Researcher: The target is a CRM domain-containing protein from Fusobacteriota, possibly just one domain of it. The site is a glutamate-rich helical surface with adjoining strands and loops, and the binder is an antibody Fv.

Target: MKLNSKQRDFLRKEAHDLDPIVRIGKDGMSHNLVESFLQAIESRELIKVKILQNSEVDKKEVAFELAEKTGSELVGIIGKTLIFYKENKDNPVVSEVLKKI

Starting design: VH: EVQLVQSGAEVKKPGASVKVSCKASGYSFIRNSMHWVRQAPGQGLEWIGGILPTYGVRKYRQKFQGRVTMTADTSTSTVYMELSSLRSEDTAVYYCARKNQPEYDKPTETGFNVWGQGTLVTVSS VL: DVQVTQSPSSLSASVGDRVTITCRSSQSLLDVRGRNWLSWYLHKPGKAPQLLIYEASNRASGVPDRFSGSGSGTDFTLTISSLQPEDFATYYCMQSYSKNYTFGQGTKVEIK

In silico complex, binder last:
């Protein structure tokens, strides 16, 4: 699961056109958020998390917690959008192409 | 084998700052979180905070917010913890420790499984 | 902050004794995937802490099988089935469920 700089660049480019499917509102980090995150990343391997404008969370602190709680890798921070990658060996989507880089 | 080697003991006066280093070896890649834990004399273990080096993503225990800064130099596989405005109660042994991330498809060791040797910081007038 | 409280604060025991240490959390450490974010450490003066148990019940690599962990949610137990001379140490539980990680107060195990 360790990524080099070329692989991280690839993942950020692949994420460019993705819609964020996990959103963080004023309630911040929660068990429901972690579960929503896990459900999303298991089927997609690469997701965006959007911190909504009404949220006052620290985006870097949230990024730390999501990486720690889910075993995913933070591959980008762009404004209030966080980009995460996690390989799913049982259902690969992005990871097969990523390993060739 | 993974090793964490910390900088040597420090003696500081109240109001000063201290910067402790923690160099990882045995792996050339420092993308896992690194954490800092201290123990003051006669006290238990106390978590200070952690860092994910690649993006400077860090989390500090609230009581240290504003006094602690964690940084990383990925070219040397070294993380640093700087504690400012030192007080006598900051006298402690400071440890760095590595925490592996969980894997949902199999069990992994998710606790602090690799520790540095500790750095004694003494704050005295 | 989530508090974890250990009991007892200290104990004396003989080599060969069964030792039990408890850790109680102010809130559940069990996540939706069934993982308990509770770990146990051994700490001797002059040495770094050593991970014994992760996720409440899993023994870390190289840890003797006389160490076992149990419990879930708010109540956790570390058991040493047959105390050895090298087990004289202070033991800590730690929760990593919340954003601020916290250690218990410690349990000092002294050999009679």
């Amino acid at each position: 699961m360790k990524l080099n700089s070329k692989q991280r660049d690839f993942l950020r480019k692949e994420a460019h056109d993705l819609d964020p499917i996990v959103r963080i509102g004023k309630d911040g980090m929660s068990h429901n958020l972690v579960e929503s995150f896990l459900q999303a990343i298991e089927s997609r391997e690469l997701i965006k998390v959007k911190i909504l404008q009404n949220s006052e969370v620290d985006k870097k602190e949230v990024a730390f917690e999501l990486a720690e709680k889910t075993g995913s890798e933070l591959v980008g921070i762009i404004g209030k959008t966080l980009i995460f990658y996690k390989e799913n060996k049982d259902n690969p989507v992005v990871s097969e192409v990523l390993k060739k880089i | 084998e993974v090793q964490l080697v910390q900088s040597g003991a420090e003696v500081k006066k109240p109001g000063a700052s201290v910067k402790v280093s923690c160099k990882a070896s045995g792996y050339s890649f420092i993308r896992n979180s690194m954490h800092w834990v201290r123990q003051a004399p006669g006290q238990g273990l106390e978590w200070i905070g952690g860092i994910l080096p690649t993006y400077g993503v860090r989390k500090y225990r609230q009581k240290f917010q504003g006094r602690v800064t964690m940084t990383a130099d990925t070219s040397t596989s070294t993380v640093y913890m700087e504690l400012s405005s030192l007080r006598s109660e900051d006298t402690a042994v400071y440890y760095c420790a590595r925490k592996n991330q969980p894997e949902y498809d199999k069990p992994t060791e998710t606790g602090f499984n690799v520790w540095g040797q500790g750095t004694l910081v003494t704050v005295s007038s | 902050d989530v508090q974890v409280t250990q009991s007892p604060s200290s104990l004396s025991a003989s080599v060969g004794d069964r030792v039990t240490i408890t850790c109680r959390s102010s809130q559940s450490l069990l996540d939706v995937r069934g993982r308990n974010w509770l770990s146990w450490y051994l700490h001797k003066p002059g040495k770094a802490p050593q991970l014994l148990i992760y996720e409440a019940s899993n023994r870390a690599s190289g840890v003797p099988d006389r160490f076992s962990g149990s419990g879930s949610g708010t109540d956790f137990t570390l058991t040493i089935s047959s105390l050895q001379p090298e087990d004289f140490a202070t033991y800590y539980c730690m929760q990593s469920y919340s954003k601020n990680y916290t250690f218990g107060q410690g349990t000092k195990v002294e050999i009679k």

How does the Fv sit on the site?

Modeller: Structures and outcomes here are all computed predictions, with nothing measured in a laboratory. Numbering runs sequentially along each chain; binder residues carry VH or VL, and the rest are the target's. VH H35, VH L52, VH V57 and VH K59 surround target F64, VH Y55 lies along a neighbouring strand, and CDR-L1 reaches the helix bearing E35 and E42.

Researcher: With that as the parent sequence, what does VL W37P in CDR-L1 do?

Modeller: It is predicted to be severely damaging. The tryptophan rests against target K69, whereas the variant cannot be placed reliably on the target. Proline removes a broad ring and restricts the backbone, and either effect could be responsible.

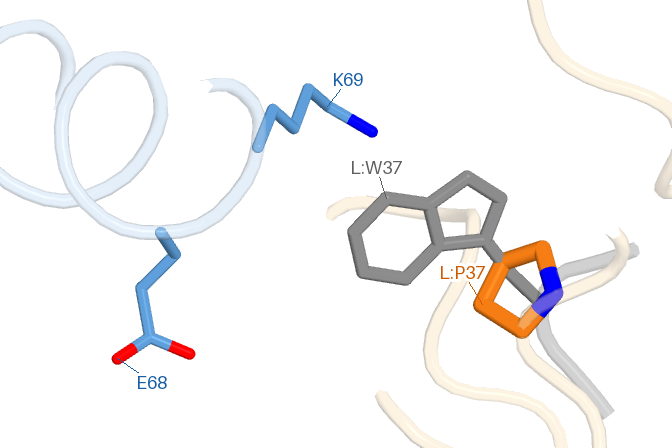
VL W37P near target E68 and K69, with the old side chain gray, the new one orange and target residues blue, as in all close-ups. Dashes in these pictures mark polar contacts in a single prediction; the text goes by what most predictions agree on, which may be fewer bonds.

Researcher: And VL R33F, in the same loop?

Modeller: That variant is a far poorer predicted binder. The arginine forms salt bridges with target E35 and E42 and leans on L38. Phenylalanine cannot pair with those carboxylates, a plausible cause, though there is no dependable model of its complex to inspect.

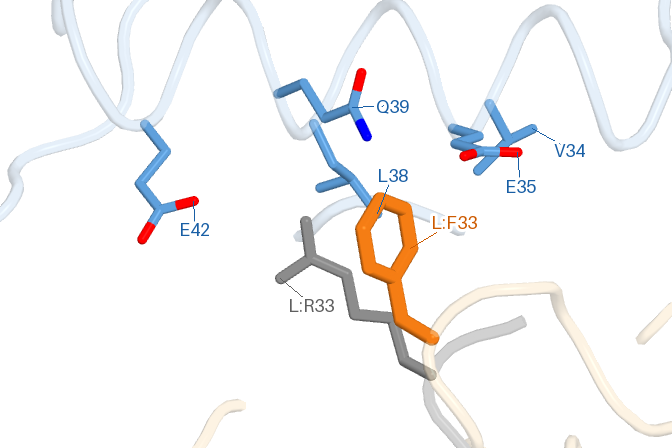
VL R33F with target E35, L38 and E42.

Researcher: What about VH Y55W, in CDR-H2?

Modeller: It is predicted to be tolerated, without a gain, so the parent sequence stays. Tyrosine covers target L74, V75 and G76 and hydrogen-bonds to R12 and the V75 backbone. Tryptophan covers the same stretch plus I77 and bonds to the L74 backbone instead, apparently an even trade.

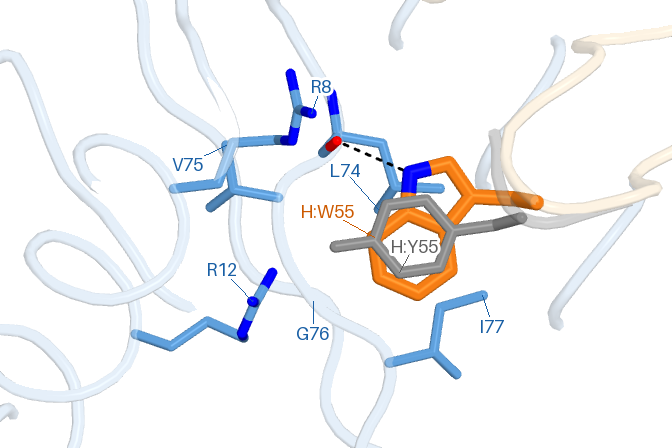
VH Y55W with target R12 and L74 to I77.

Researcher: How does VH R58A, also in CDR-H2, fare?

Modeller: It is predicted to improve binding and joins the parent sequence. Arginine only grazes target E61 and F64, and alanine only F64, so direct contacts explain little. The benefit may be indirect, as VH Y55 now reaches I77 and VL K99 settles against E61.

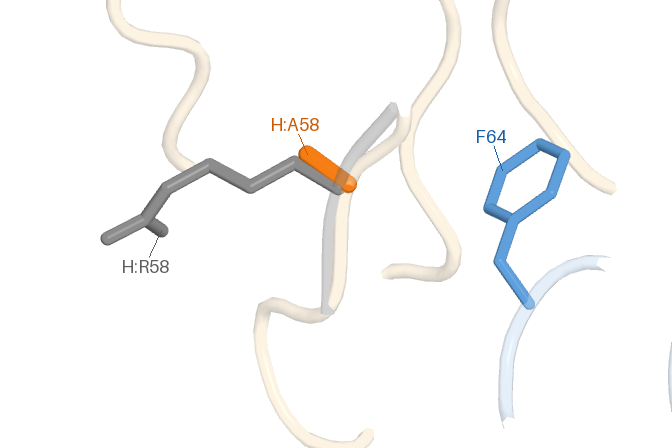
VH R58A beside target F64.

Researcher: On that background, what does VL R33N do?

Modeller: It is predicted to weaken binding. The short, neutral asparagine loses the salt bridges to target E35 and E42 and scarcely reaches L38. VH Y104 picks up a hydrogen bond to E42, but that seems insufficient compensation.

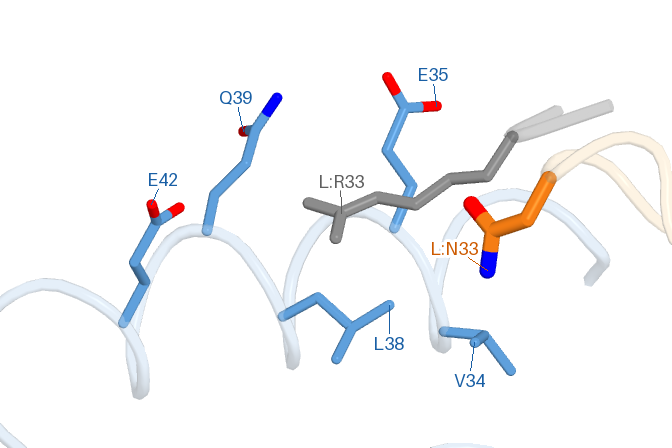
VL R33N with target E35, L38 and E42.

Researcher: What happens with VH Y55G?

Modeller: The variant is a poorer predicted binder. Tyrosine lies along target L74 to I77 and bonds to the V75 backbone, while glycine merely brushes L74. This strand probably needs a side chain to cover it, and glycine may also loosen the loop.

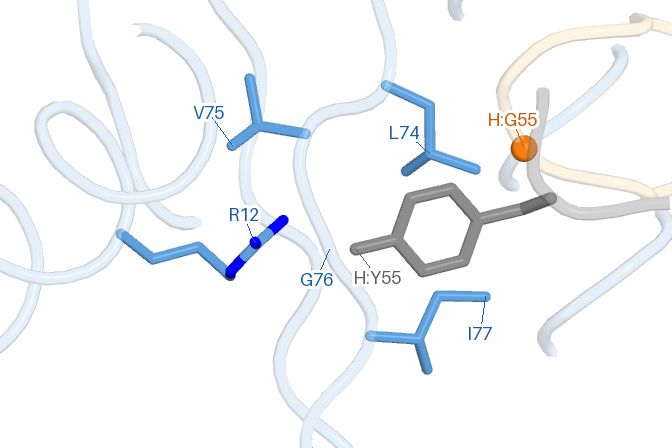
VH Y55G with target L74, V75, G76 and I77.

Researcher: And VH G50L, at the start of CDR-H2?

Modeller: It is predicted to impair binding greatly. The glycine sits at the very edge of contact with target F64, and with leucine no trustworthy binding arrangement emerges. A likely reading is that there is no room for a branched side chain among the residues enclosing F64.

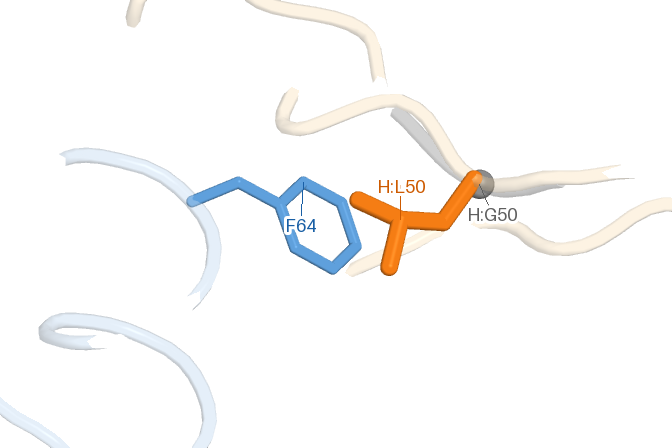
VH G50L, laid onto the parent sequence's pose, near target F64.

Researcher: What does VL R33Y give?

Modeller: A poorer predicted binder. Tyrosine still lies against target E35 and L38, but the salt bridges to E35 and E42 disappear, as does the backbone hydrogen bond from VL S96 to K69. Filling the space appears not to replace the charge.

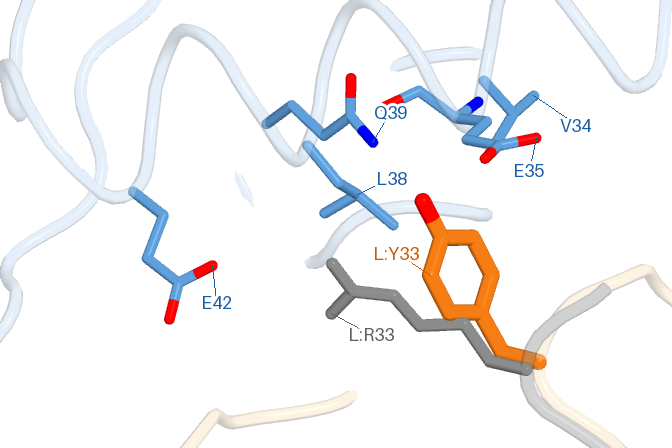
VL R33Y with target E35, L38 and E42.

Researcher: How about VL R33K?

Modeller: This mutation is also predicted to weaken binding. Lysine keeps the contact with target L38 and the salt bridge to E42, but loses E35. That suggests positive charge alone is not enough: arginine's longer reach and broad guanidinium group can span glutamates about two helical turns apart.

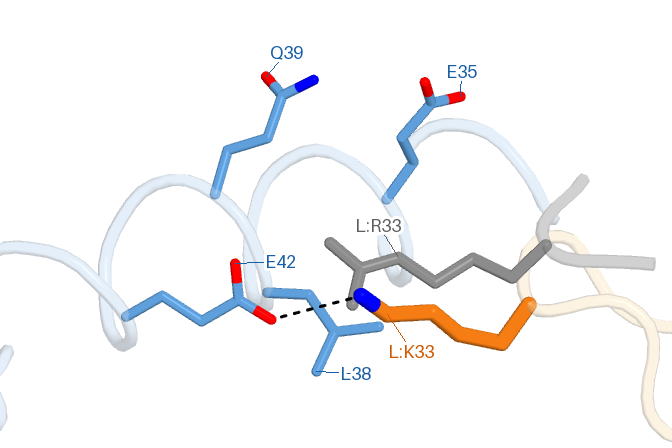
VL R33K with target E35, L38 and E42.

Researcher: In CDR-H3, what is the effect of VH Q101F?

Modeller: It is predicted to strengthen binding greatly and is carried forward. Glutamine meets only target G71, whereas phenylalanine spreads over A67, E68 and G71. The small alanine and glycine probably leave room for a flat ring to bury surface at the helix end. Meanwhile, VH K59 moves its salt bridge from E65 to E68.

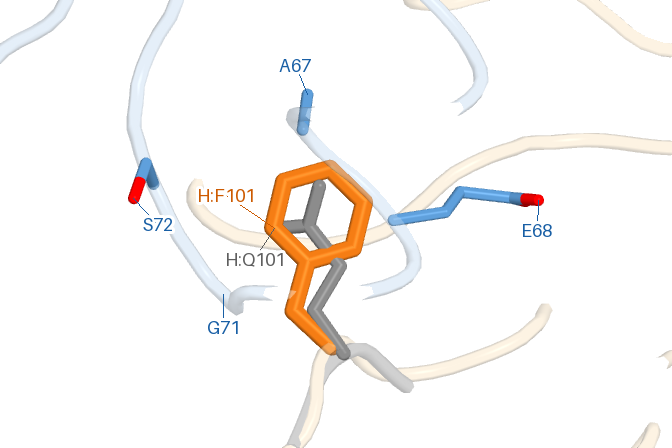
VH Q101F with target A67, E68, G71 and S72.

Researcher: From that parent sequence, what does VH K59F in CDR-H2 do?

Modeller: It is predicted to be highly damaging. Lysine both flanks target F64 and pairs with E68. Phenylalanine touches F64 and E61 but forms no salt bridge, and a nonpolar ring is probably a poor match for such acidic surroundings.

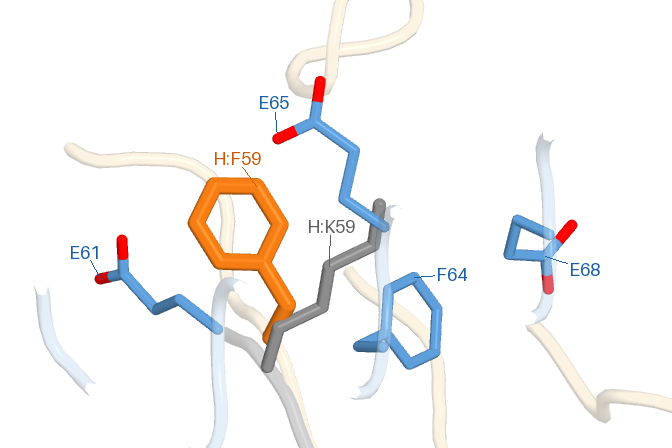
VH K59F with target E61, F64, E65 and E68.

Researcher: And VL R33Y, now that VH F101 is present?

Modeller: Here it is predicted to impair binding severely. The salt bridges to target E35 and E42 go again, and tyrosine retains only L38. VL V32 also loses its contact with E35. The altered CDR-H3 does not seem to make the arginine dispensable.

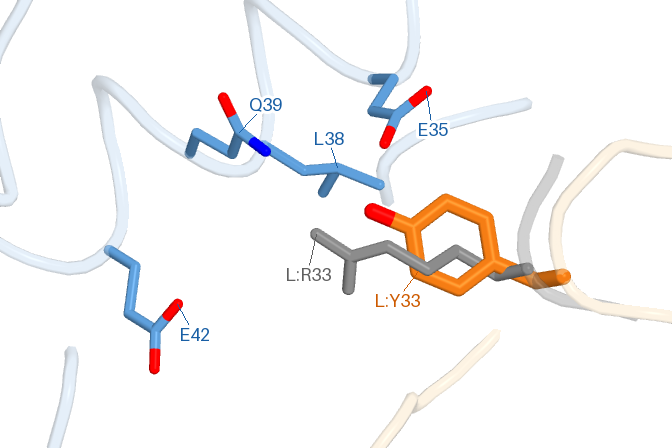
VL R33Y with target E35, L38, Q39 and E42.

Researcher: What about VH I30S, in CDR-H1?

Modeller: It is predicted to be advantageous and enters the parent sequence. Isoleucine simply rests against target K2. Serine keeps that contact and adds hydrogen bonds to the L3 backbone and E73, so a small hydroxyl seems to suit this polar edge. VH T54 also comes against R8, and VH F101 against S72.

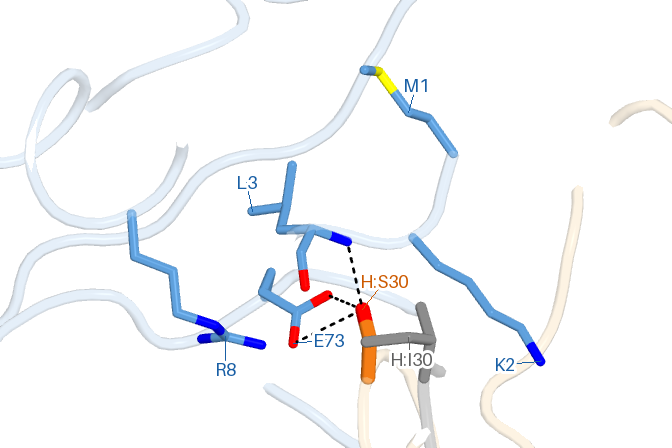
VH I30S with target K2, L3, R8 and E73.

Researcher: How does VL K99P, in CDR-L3, compare?

Modeller: It is predicted to be tolerated, with no real change, and is not kept. Lysine's salt bridge with target E61 gives way to a proline contact with E65. That bridge may contribute little, as often happens when water competes for the charges.

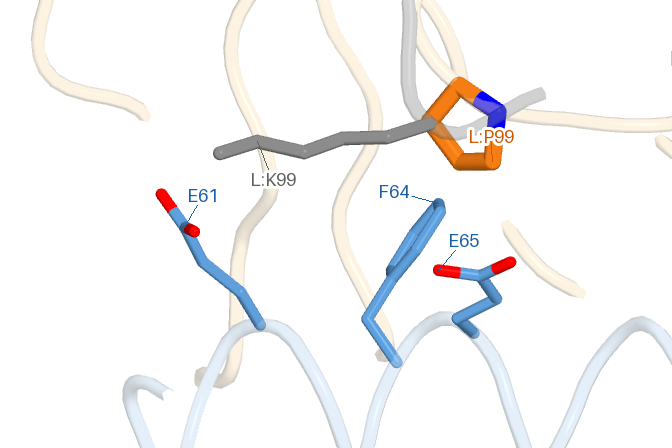
VL K99P with target E61, F64 and E65.

Researcher: What follows from VH S30R?

Modeller: It is predicted to impair binding. Arginine trades serine's hydrogen bonds for a salt bridge with target E73 and a bond to the M1 backbone, while touching K2 and L3. However, its charge comes close to R8, which loses contact with VH T54. Repulsion and bulk may outweigh the new pairing.

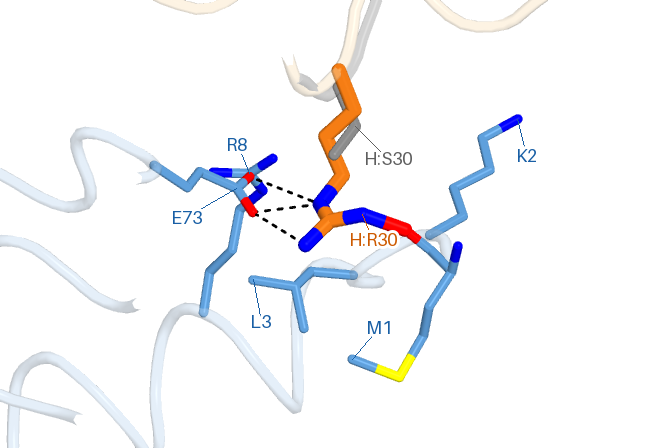
VH S30R with target M1, K2, L3, R8 and E73.

Researcher: And VL K99V?

Modeller: Predicted binding is about unchanged, so the lysine stays. Valine gives up the salt bridge to target E61 and meets F64, E65, E68 and K69, while VH K59 and VH F101 lose interactions with E68. Gains and losses may cancel; together with proline, this suggests a permissive position.

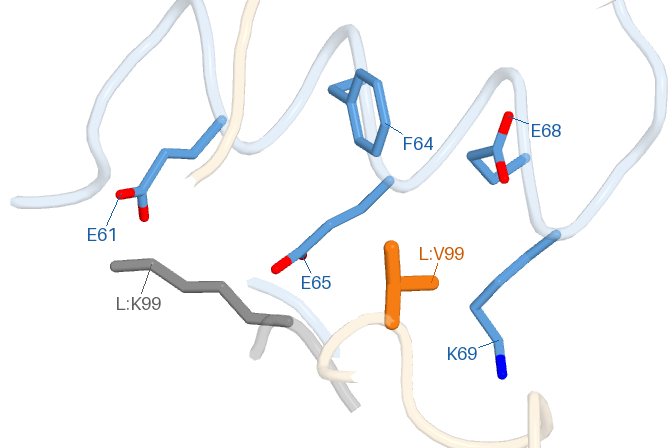
VL K99V with target E61, F64, E65, E68 and K69.

Researcher: What does VH V57F do in CDR-H2?

Modeller: The variant is a poorer predicted binder. Valine fits among target K60, F64 and L74. Phenylalanine keeps K60 and L74 and adds A63 and I77, but loses F64. VH H35 also loses F64, and VH S30 its hold on K2 and L3, so the larger ring may push neighbouring contacts out of place.

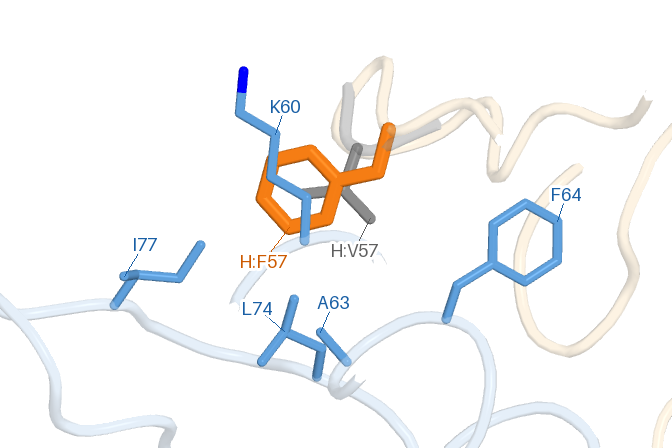
VH V57F with target K60, A63, F64, L74 and I77.

Researcher: How does VH Y55M fare?

Modeller: It is a better predicted binder and becomes the parent sequence. Methionine covers target L74, V75 and G76 as tyrosine does, though not I77. VH L52 gains L74 and VH T54 hydrogen-bonds to R8, while some F64 contacts and the salt bridge from VH K59 to E68 are lost. A flexible hydrophobic chain may fit the strand more easily, but these mixed changes do not settle the cause.

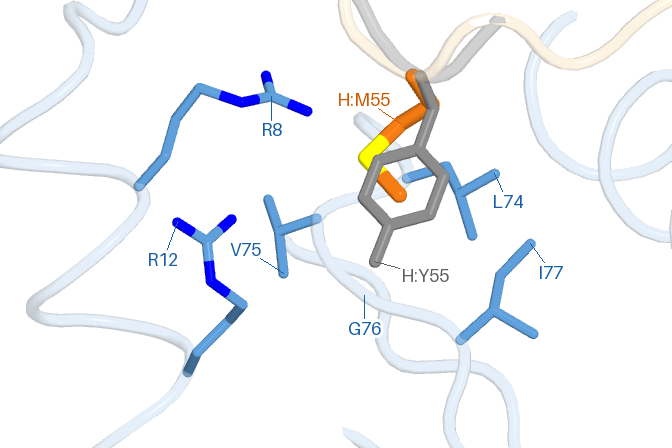
VH Y55M with target R8 and L74 to I77.

Researcher: Which design ranks highest overall?

Modeller: The one with VH I30S/Y55M/R58A/Q101F and an unchanged VL, a far better predicted binder than the starting design.

Its sequence: VH: EVQLVQSGAEVKKPGASVKVSCKASGYSFSRNSMHWVRQAPGQGLEWIGGILPTMGVAKYRQKFQGRVTMTADTSTSTVYMELSSLRSEDTAVYYCARKNFPEYDKPTETGFNVWGQGTLVTVSS VL: DVQVTQSPSSLSASVGDRVTITCRSSQSLLDVRGRNWLSWYLHKPGKAPQLLIYEASNRASGVPDRFSGSGSGTDFTLTISSLQPEDFATYYCMQSYSKNYTFGQGTKVEIK

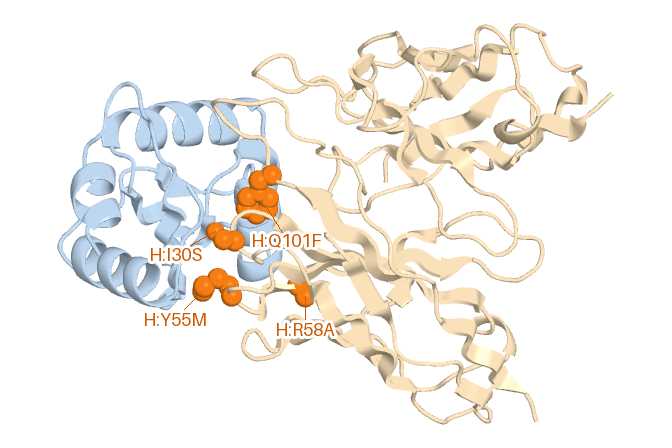
The whole final complex, with the target pale blue, the binder pale orange and side chains that differ from the start as orange spheres.

Researcher: What does this target want from a binder?

Modeller: The predictions favor a closely fitted hydrophobic centre with well-placed polar partners around it. That means phenylalanine at VH 101 over target A67 and G71, and a substantial side chain at VH 55 along L74 to G76, with methionine preferred. Near F64, they favor compact residues: VH G50, VH V57 and VH A58.

Among the polar positions, they favor arginine at VL 33 spanning E35 and E42, lysine at VH 59 beside the acidic helix, and serine at VH 30 bonding to L3 and E73. VL W37 is worth keeping against K69, although proline is its only comparison, while VL 99 accepts quite different side chains.

They argue against replacing VL R33, even with lysine, adding bulk at VH 50 or VH 57, putting phenylalanine at VH 59, stripping the side chain from VH 55, or bringing a long, positive side chain near target R8.